The target was the bacterial exodeoxyribonuclease 7 small subunit.

Target sequence: MTKFNFEKAMERLEQIIDNLESGNLSLDESIKVFEEGVELSKKCYEKLSKAELKVKQLIKTDSGEFELGLFSEENQ

Starting antibody Fv, numbered sequentially along each chain: VH: EVQLVESGGGLVQPGGSLRLSCAASGFTVEDYSMHWVRQAPGKGLEWVASIWLEFDLTYYADSVKGRFTISADTSKNTAYLQMNSLRAEDTAVYYCARLINGEKKKIVYAMDYWGQGTLVTVSS VL: DIQMTQSPSSLSASVGDRVTITCRASQSDSDFVAWYQQKPGKAPKLLIYSATTLQSGVPSRFSGSRSGTDFTLTISSLQPEDFATYYCQQVDFRTHTFGQGTKVEIK

Predicted starting complex, target first:
């Protein structure tokens, strides 16, 4: 099981936004902080997408429907 | 008191494997980014890998990518470095370090606590 | 990738001297530069972060500054315990580049 902590990720994103909005960062610093925000946001989206896929697989199994291969990757 | 203690270093032949441990006390490893930095005998510092466990993000230096794996076990409050396909140039003292936990309005990137290191020697 | 070129590679100075160590980034980047002190046989110790901010517990004789791509660590009045090697580091959430180090020897 991944240790991904959505609440902590959102807190870090809020900190990043506060820093970008503060006006205390140079352009180069703002780019670096923004890049962290983008990486973290992508990770959040990735985790949400995997959770959605897992729910779809469970719903399909319960209904008796079969979906070939598209979501056969392990959700471990 | 914050402490980091590395272990698992030793003598290994080229192509071999070792697993380094970084046991932490005084803080929770999942709340910080943990890093491995190495120093070859008589040489400078070289960053190796980092893990942001709570964000499931890992990063590697090009020199070790594909051969080394950083991980952590929250139940043991310990970070790890699995080193495979070791080469002579991997010979170094390996330090673990944590990234400083900055304030709400100030992003900080710096390693505020380091362990005392563990020696890895890769030699036939 | 950013490269950090540190100068000088070594220096000798007397107690009380002002010592200046420079680290030049290969291209314009950020104030996310840290300075570390490493004594023989010991782990590095953080002195300065964000180019100019003094870490808690570090003596005020240490200071950091930036001019363009040049980052400077200054020891205003060298003490015997300042014998060490000093490293700069360009840091962000992903990228970590150390300078090659400056060995400071006390005359």
């Amino acid at each position: 099981m991944t240790k991904f902590n959505f609440e902590k990720a959102m807190e870090r994103l809020e900190q990043i936004i506060d820093n970008l909005e503060s006006g205390n960062l140079s352009l180069d610093e703002s780019i670096k902080v923004f890049e962290e925000g983008v990486e973290l946001s992508k990770k959040c989206y990735e985790k949400l997408s995997k959770a959605e896929l897992k729910v779809k697989q469970l719903i399909k199994t319960d209904s008796g429907e079969f979906e070939l291969g598209l979501f056969s990757e392990e959700n471990q | 008191e914050v402490q980091l203690v590395e272990s698992g270093g030793g003598l290994v032949q080229p192509g071999g494997s070792l697993r380094l441990s970084c046991a932490a006390s005084g803080f929770t490893v999942e709340d910080y980014s943990m890093h491995w930095v190495r120093q070859a005998p008589g040489k400078g510092l070289e960053w190796v890998a980092s893990i942001w466990l709570e964000f499931d993000l890992t990063y590697y230096a090009d020199s070790v990518k594909g051969r080394f794996t950083i991980s952590a076990d929250t139940s043991k409050n310990t970070a790890y470095l699995q080193m495979n396909s070791l080469r002579a140039e991997d010979t170094a003292v390996y330090y673990c370090a944590r990234l400083i936990n900055g304030e709400k309005k100030k992003i900080v990137y710096a390693m505020d606590y380091w362990g005392q290191g563990t020696l890895v020697t890769v030699s036939s | 990738d950013i490269q950090m070129t540190q100068s000088p590679s070594s220096l000798s100075a007397s107690v009380g001297d002002r010592v200046t160590i420079t680290c030049r980034a290969s291209q314009s980047d950020s104030d996310f530069v840290a300075w570390y002190q490493q004594k023989p046989g010991k782990a590095p110790k953080l002195l300065i972060y964000s180019a100019t901010t003094l870490q808690s517990g570090v003596p005020s004789r240490f200071s950091g500054s930036r001019s363009g791509t040049d980052f400077t660590l200054t020891i205003s009045s060298l003490q015997p315990e300042d014998f060490a090697t000093y490293y700069c580091q360009q840091v962000d959430f992903r990228t970590h580049t150390f300078g090659q180090g400056t060995k400071v020897e006390i005359k």

All structures, and all verdicts on whether binding rose, fell or held steady, were computed rather than measured.

The first candidate had asparagine in place of both VH Ile107 and VL Ser30, and its predicted affinity was far lower than that of the starting design, which remained the template. VH Ile107 had rested against target Gln15, Asn19 and Val33, and VL Ser30 against target Asp28 and Glu29. The mutant could not be placed reliably on the target. Losing a hydrophobic anchor was a plausible cause, but the two mutations were not separated.

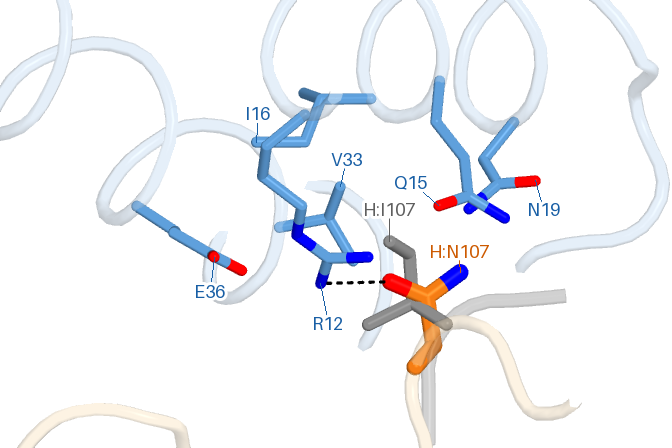
Asparagine in place of VH Ile107 near target Gln15, Asn19 and Val33, with the old side chain gray, the new one orange and target residues blue. Dashes in these pictures mark polar contacts in a single prediction; the discussion ignores those that don't recur across predictions.

With asparagine in place of VH Lys105 and valine in place of VH Ile107, computed binding stayed about level. Both positions kept their backbone hydrogen bonds to target Asn19. The asparagine also met target Asp18, while the valine lay against target Gln15 and Ile16, suggesting that a smaller branched hydrophobe could fill this site.

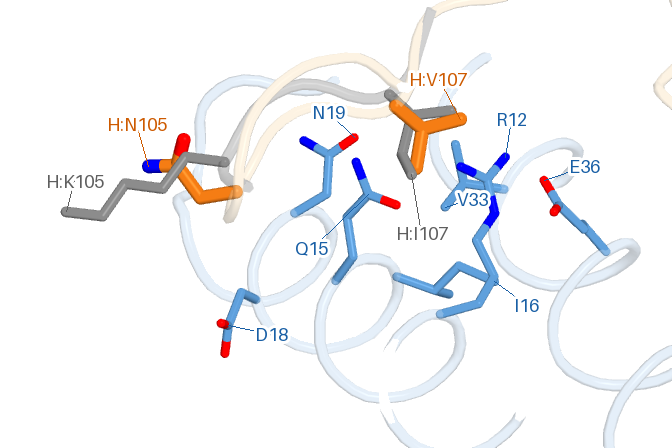
Valine in place of VH Ile107 and asparagine in place of VH Lys105, beside target Gln15, Ile16, Asp18 and Asn19.

Next, VH received tryptophan in place of Asp31, serine in place of Trp52, asparagine in place of Asp56 and alanine in place of Lys105. This candidate came out far behind in the prediction, with no dependable bound structure. VH Asp56 had formed salt bridges with target Lys43 and Lys47, which a neutral amide cannot do. The other replaced residues had made only glancing or backbone contacts, and no single culprit could be identified.

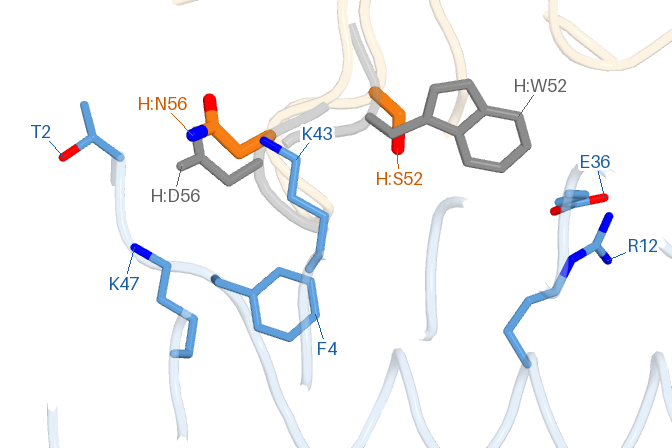
Asparagine in place of VH Asp56 and serine in place of VH Trp52, with target Arg12, Glu36, Lys43 and Lys47.

Glycine in place of VH Asp56, serine in place of both VL Asp31 and VL Asp92, and leucine in place of VL Phe93 left predicted affinity about the same. Salt bridges from the replaced aspartates to target Lys43, Lys47 and Lys32 disappeared, but so did close approaches to the like charges of target Glu29 and Glu35. VL Ser31 hydrogen-bonded to target Glu29, and the leucine still covered target Glu36 and Glu39, so gains and losses may have cancelled.

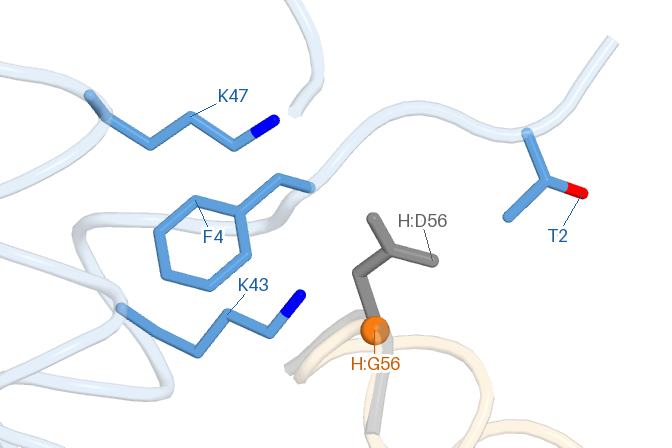
Glycine in place of VH Asp56, near target Phe4, Lys43 and Lys47.

Serine in place of VH Leu57 made no real difference to computed binding. The leucine had leaned on target Lys43, which the shorter serine hardly reached. Neighbouring VH Asp56 lost its salt bridge to that lysine but picked up contact with target Phe4.

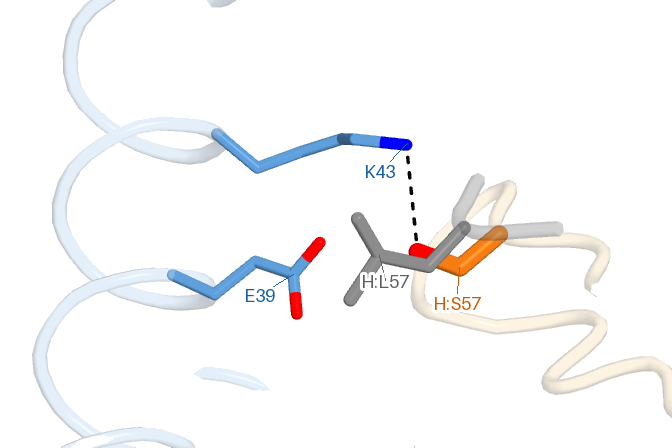
Serine in place of VH Leu57, beside target Glu39 and Lys43.

Another VH candidate carried tyrosine in place of Trp52, leucine in place of Glu103, arginine in place of Lys104 and tyrosine in place of Lys105. Predicted affinity held steady. The leucine kept the backbone hydrogen bond to target Gln15, although VH Tyr105 lost the one to target Asn19. VH positions 52 and 104 were marginal before and after. These side chains apparently contributed little in this template.

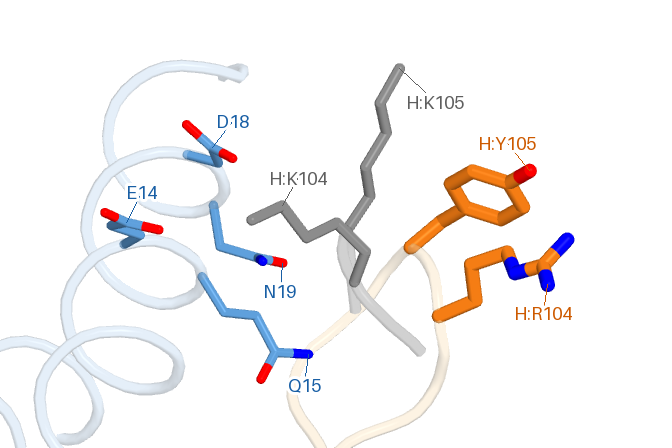
Arginine in place of VH Lys104 and tyrosine in place of VH Lys105, with target Glu14, Gln15, Asp18 and Asn19.

Phenylalanine in place of VH Leu53 came out even in the prediction. The ring settled against target Lys3, which the leucine had only brushed, and VH Asp56 reached target Phe4. Extra contact with the target's N-terminal loop seemed insufficient on its own.

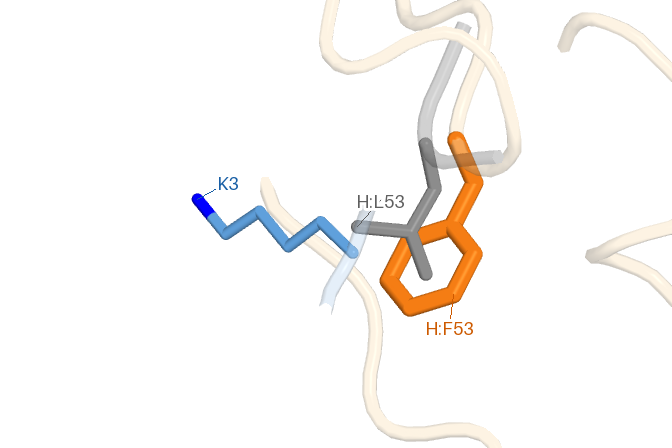
Phenylalanine in place of VH Leu53, next to target Lys3.

With serine in place of VH Glu54, predicted affinity increased, and this candidate became the template. Both residues made a backbone-to-backbone hydrogen bond with target Asn5 and lay against target Lys8. The only new contact, between VH Asp56 and target Phe4, had also appeared in neutral candidates, so the contacts did not explain the gain.

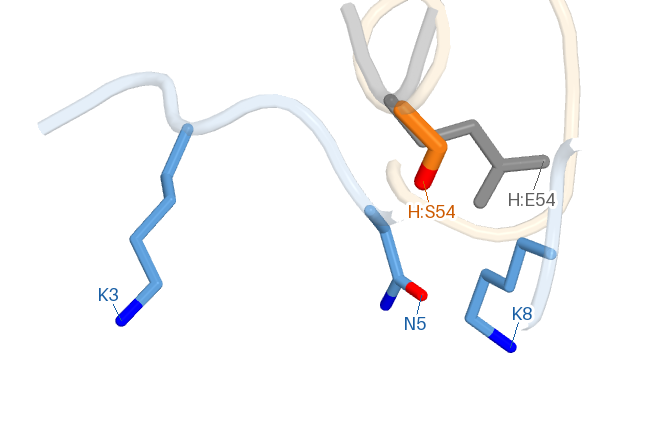
Serine in place of VH Glu54, with target Lys3, Asn5 and Lys8.

Serine in place of VH Phe55, arginine in place of VH Glu103, phenylalanine in place of VH Ile107 and isoleucine in place of VL Ser30 sent computed binding sharply down. No trustworthy complex emerged. VH Phe55 had nestled among target Lys8, Ala9, Arg12 and Leu40, and VH Ile107 among target Gln15, Ile16, Asn19 and Val33. Emptying one site while crowding the other could explain the drop, though the remaining mutations may have contributed.

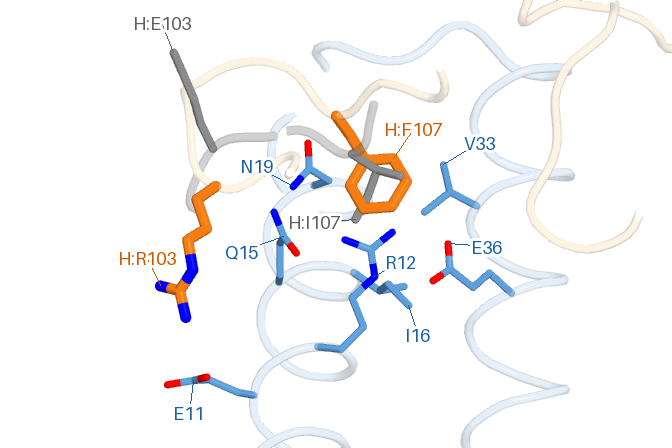
Phenylalanine in place of VH Ile107 and arginine in place of VH Glu103, near target Gln15, Ile16, Asn19 and Val33.

Serine in place of VH Leu57 was then tried on the new template, and predicted affinity was again essentially unchanged. The leucine's packing against target Glu39 and Lys43 was largely lost, along with the salt bridge from VH Asp56 to that lysine. VL Asp92 no longer sat close to target Glu35, which may have compensated.

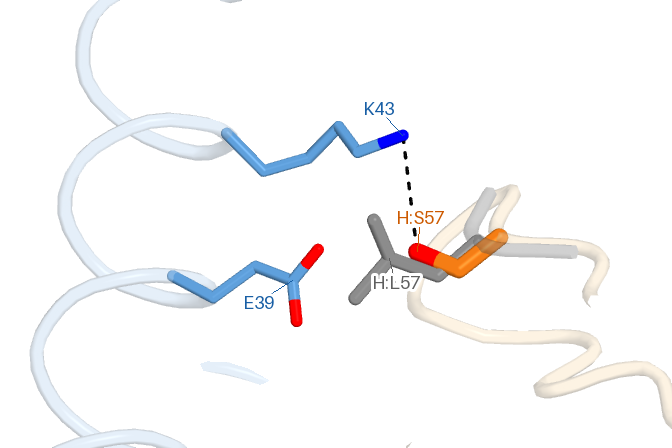
Serine in place of VH Leu57, shown with target Glu39 and Lys43.

Tryptophan in place of VH Glu30 neither raised nor lowered computed binding appreciably. The glutamate had skimmed target Asn5 and Lys8, whereas the indole lay against target Lys3 and Asn5. As before, an added aromatic contact with this loop brought no evident benefit.

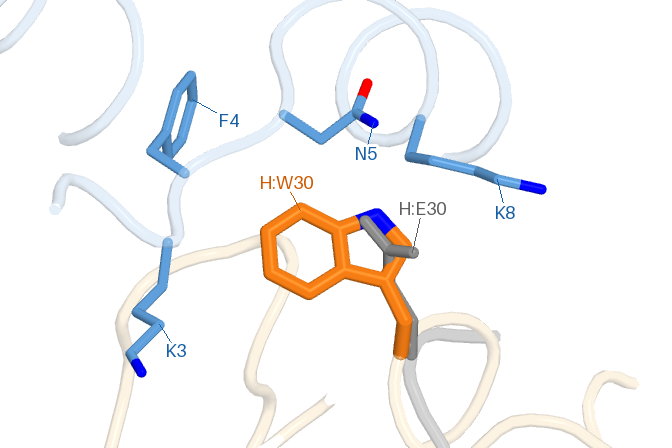
Tryptophan in place of VH Glu30, beside target Lys3, Phe4, Asn5 and Lys8.

Aspartate in place of both VH Phe55 and VL Phe93 was combined with histidine in place of VH Lys104 and asparagine in place of VH Lys106. Predicted affinity decreased greatly, and the binding mode became uncertain. VH Phe55 had occupied the partly hydrophobic site around target Ala9 and Leu40, where burying a carboxylate would probably be costly. VL Phe93 had covered target Glu35, Glu36 and Glu39, which would be expected to repel an aspartate. The lysines had made only light or backbone contacts, making the aspartates likelier, though unproven, causes.

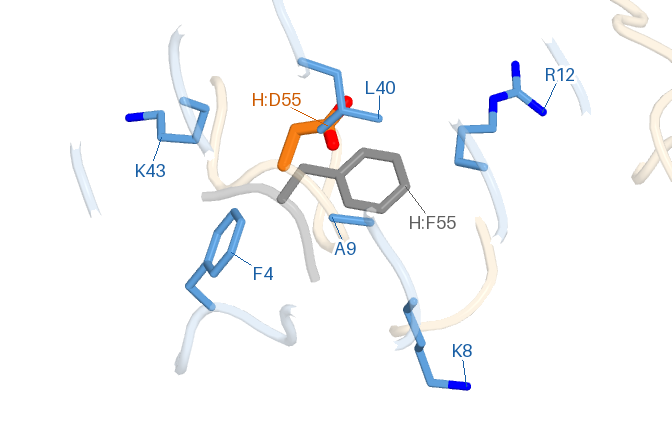
Aspartate in place of VH Phe55, overlaid on the template's pose among target Lys8, Ala9, Arg12 and Leu40.

Serine in place of VH Leu57, paired with glycine in place of VL Val91, came out ahead in the prediction, and both were carried forward. The serine only grazed target Lys43. The valine had had no steady partner, and the glycine scarcely met target Lys32. Nearby, however, VL Asp29 and VL Asp31 gained backbone hydrogen bonds to target Asp28 and Glu29, respectively, while salt bridges to target Lys32 and Lys43 were lost. Since the serine alone had been neutral, the glycine seemed responsible, alone or in combination, perhaps by letting the VL loops settle differently.

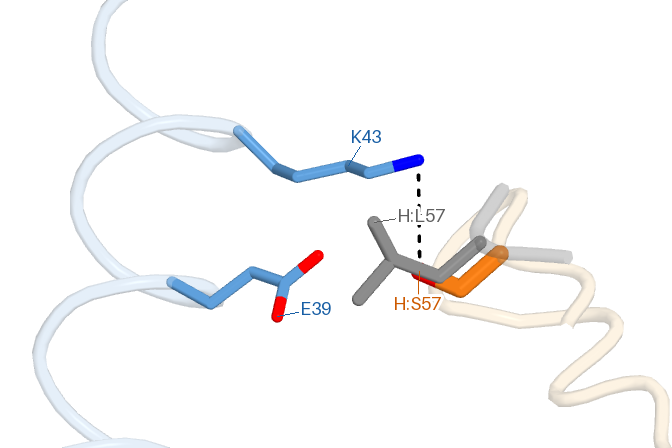
Serine in place of VH Leu57, near target Glu39 and Lys43.

With isoleucine in place of VH Ser54 and tryptophan in place of VL Phe32, predicted affinity was much lower. The tryptophan kept the phenylalanine's contacts with target Glu29, Lys32 and Val33. The isoleucine, however, lost the backbone pairing with target Asn5 and moved to target Arg12, while VH Phe55 slid from target Lys8 and Ala9 toward Glu36. This suggested that a bulky, beta-branched residue at VH position 54 displaced the loop.

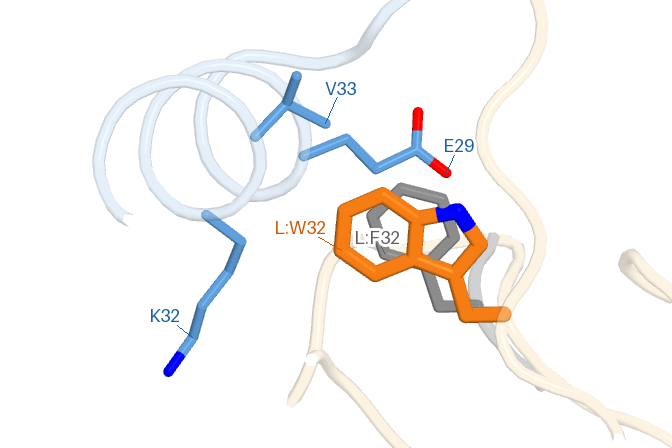
Tryptophan in place of VL Phe32, with target Glu29, Lys32 and Val33.

Tryptophan in place of VL Phe32 returned alongside alanine in place of VH Leu53, glutamate in place of VH Asp56 and lysine in place of VH Glu103. Computed binding went up, and all four entered the template. VH Glu56 kept the aspartate's links to target Lys43 and Lys47 and, presumably through its longer reach, also packed against target Phe4 and hydrogen-bonded to its backbone. The alanine still touched target Thr2, the tryptophan kept the same partners, and VL Asp92 regained its salt bridge to target Lys32. VH Lys103 lost a backbone bond to target Gln15 and sat near the like charge of target Lys8. The glutamate offered an attractive explanation, but no mutation was isolated. The tryptophan's presence here also pointed to the isoleucine as the previous candidate's problem.

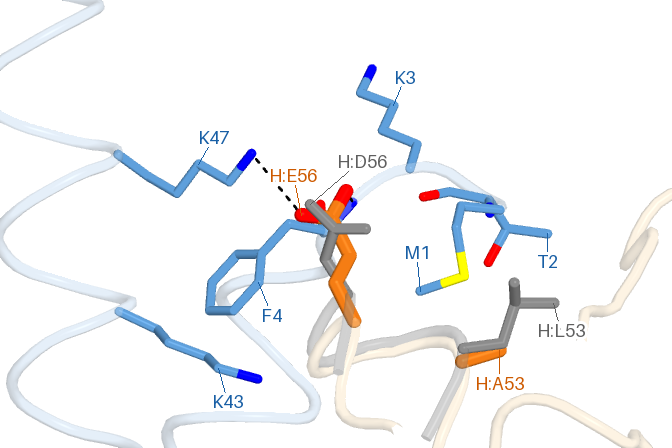
Glutamate in place of VH Asp56 and alanine in place of VH Leu53, with target Thr2, Phe4, Lys43 and Lys47.

Asparagine in place of VH Lys104 left predicted affinity roughly where it was. The lysine's salt bridge to target Glu14 vanished, and the asparagine found no lasting partner. Either that bridge was worth little, or a new backbone hydrogen bond from VH Gly102 to target Gln15 helped offset it.

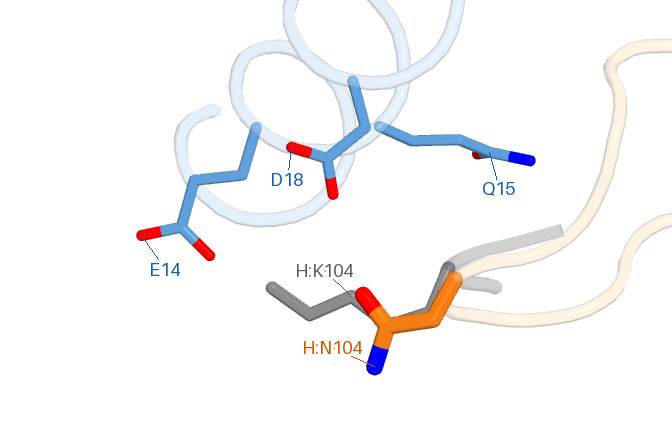
Asparagine in place of VH Lys104, near target Glu14, Gln15 and Asp18.

Glutamate in place of both VH Ser54 and VH Lys106, aspartate in place of VH Lys104 and tyrosine in place of VL Phe93 came out about level in the prediction, so the template stood. VH Glu54 preserved the backbone pairing with target Asn5, and the tyrosine kept the phenylalanine's partners except target Glu39. The bridge to target Glu14 was lost, while VH Lys105 gained one to target Asp18 and VH Glu106 made a backbone bond to target Gln15. These gains may have masked a cost of restoring VH Glu54.

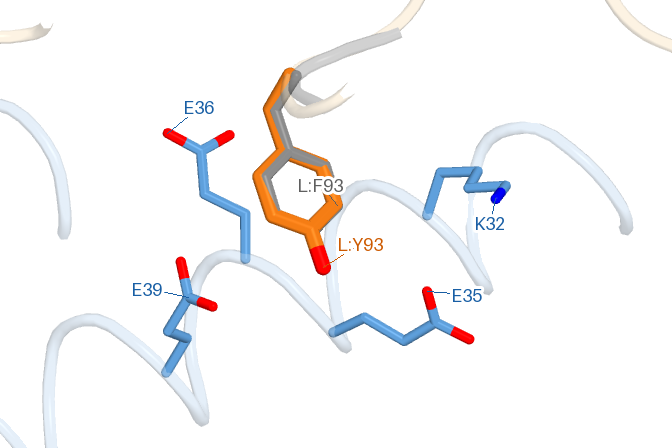
Tyrosine in place of VL Phe93, beside target Lys32, Glu35, Glu36 and Glu39.

The best design overall thus carried VH Ala53, Ser54, Glu56, Ser57 and Lys103, with VL Trp32 and Gly91. Its predicted affinity was far higher than the starting design's, and its interface was modelled with confidence.

Final sequence: VH: EVQLVESGGGLVQPGGSLRLSCAASGFTVEDYSMHWVRQAPGKGLEWVASIWASFESTYYADSVKGRFTISADTSKNTAYLQMNSLRAEDTAVYYCARLINGKKKKIVYAMDYWGQGTLVTVSS VL: DIQMTQSPSSLSASVGDRVTITCRASQSDSDWVAWYQQKPGKAPKLLIYSATTLQSGVPSRFSGSRSGTDFTLTISSLQPEDFATYYCQQGDFRTHTFGQGTKVEIK

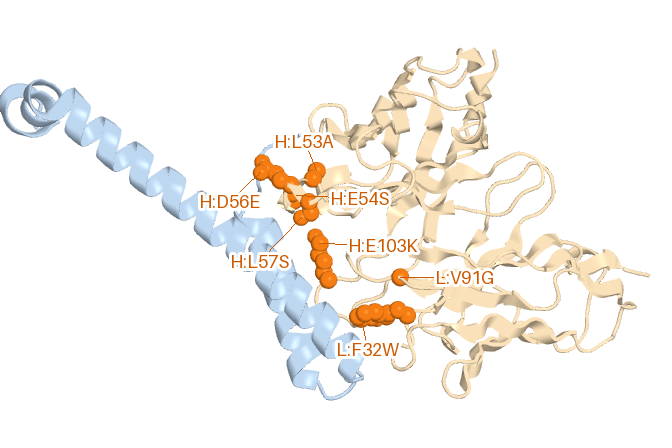
The whole final complex, with the target pale blue, the binder pale orange and side chains that differ from the start as orange spheres.

Against this target, the predictions favored hydrophobic anchors on the helices: phenylalanine at VH 55 by target Ala9 and Leu40, and isoleucine or valine at VH 107 by target Gln15 and Ile16. Phenylalanine or tryptophan served at VL 32 over target Lys32 and Val33, and phenylalanine, tyrosine or leucine at VL 93 by target Glu36. Along the target's N-terminal loop, they favored serine at VH 54, pairing with the backbone of target Asn5, and a combination that included glutamate at VH 56, spanning target Phe4 and Lys47. Glycine at VL 91 was favored together with serine at VH 57. VH 103 to 106 tolerated varied side chains, probably because their contacts were mostly backbone hydrogen bonds, and aromatics at VH 30 or 53 added no predicted affinity. The choices to avoid, each seen only alongside other mutations, were small polar or acidic residues at VH 55, asparagine or phenylalanine at VH 107, isoleucine at VH 54, and aspartate at VL 93 facing the target's glutamates.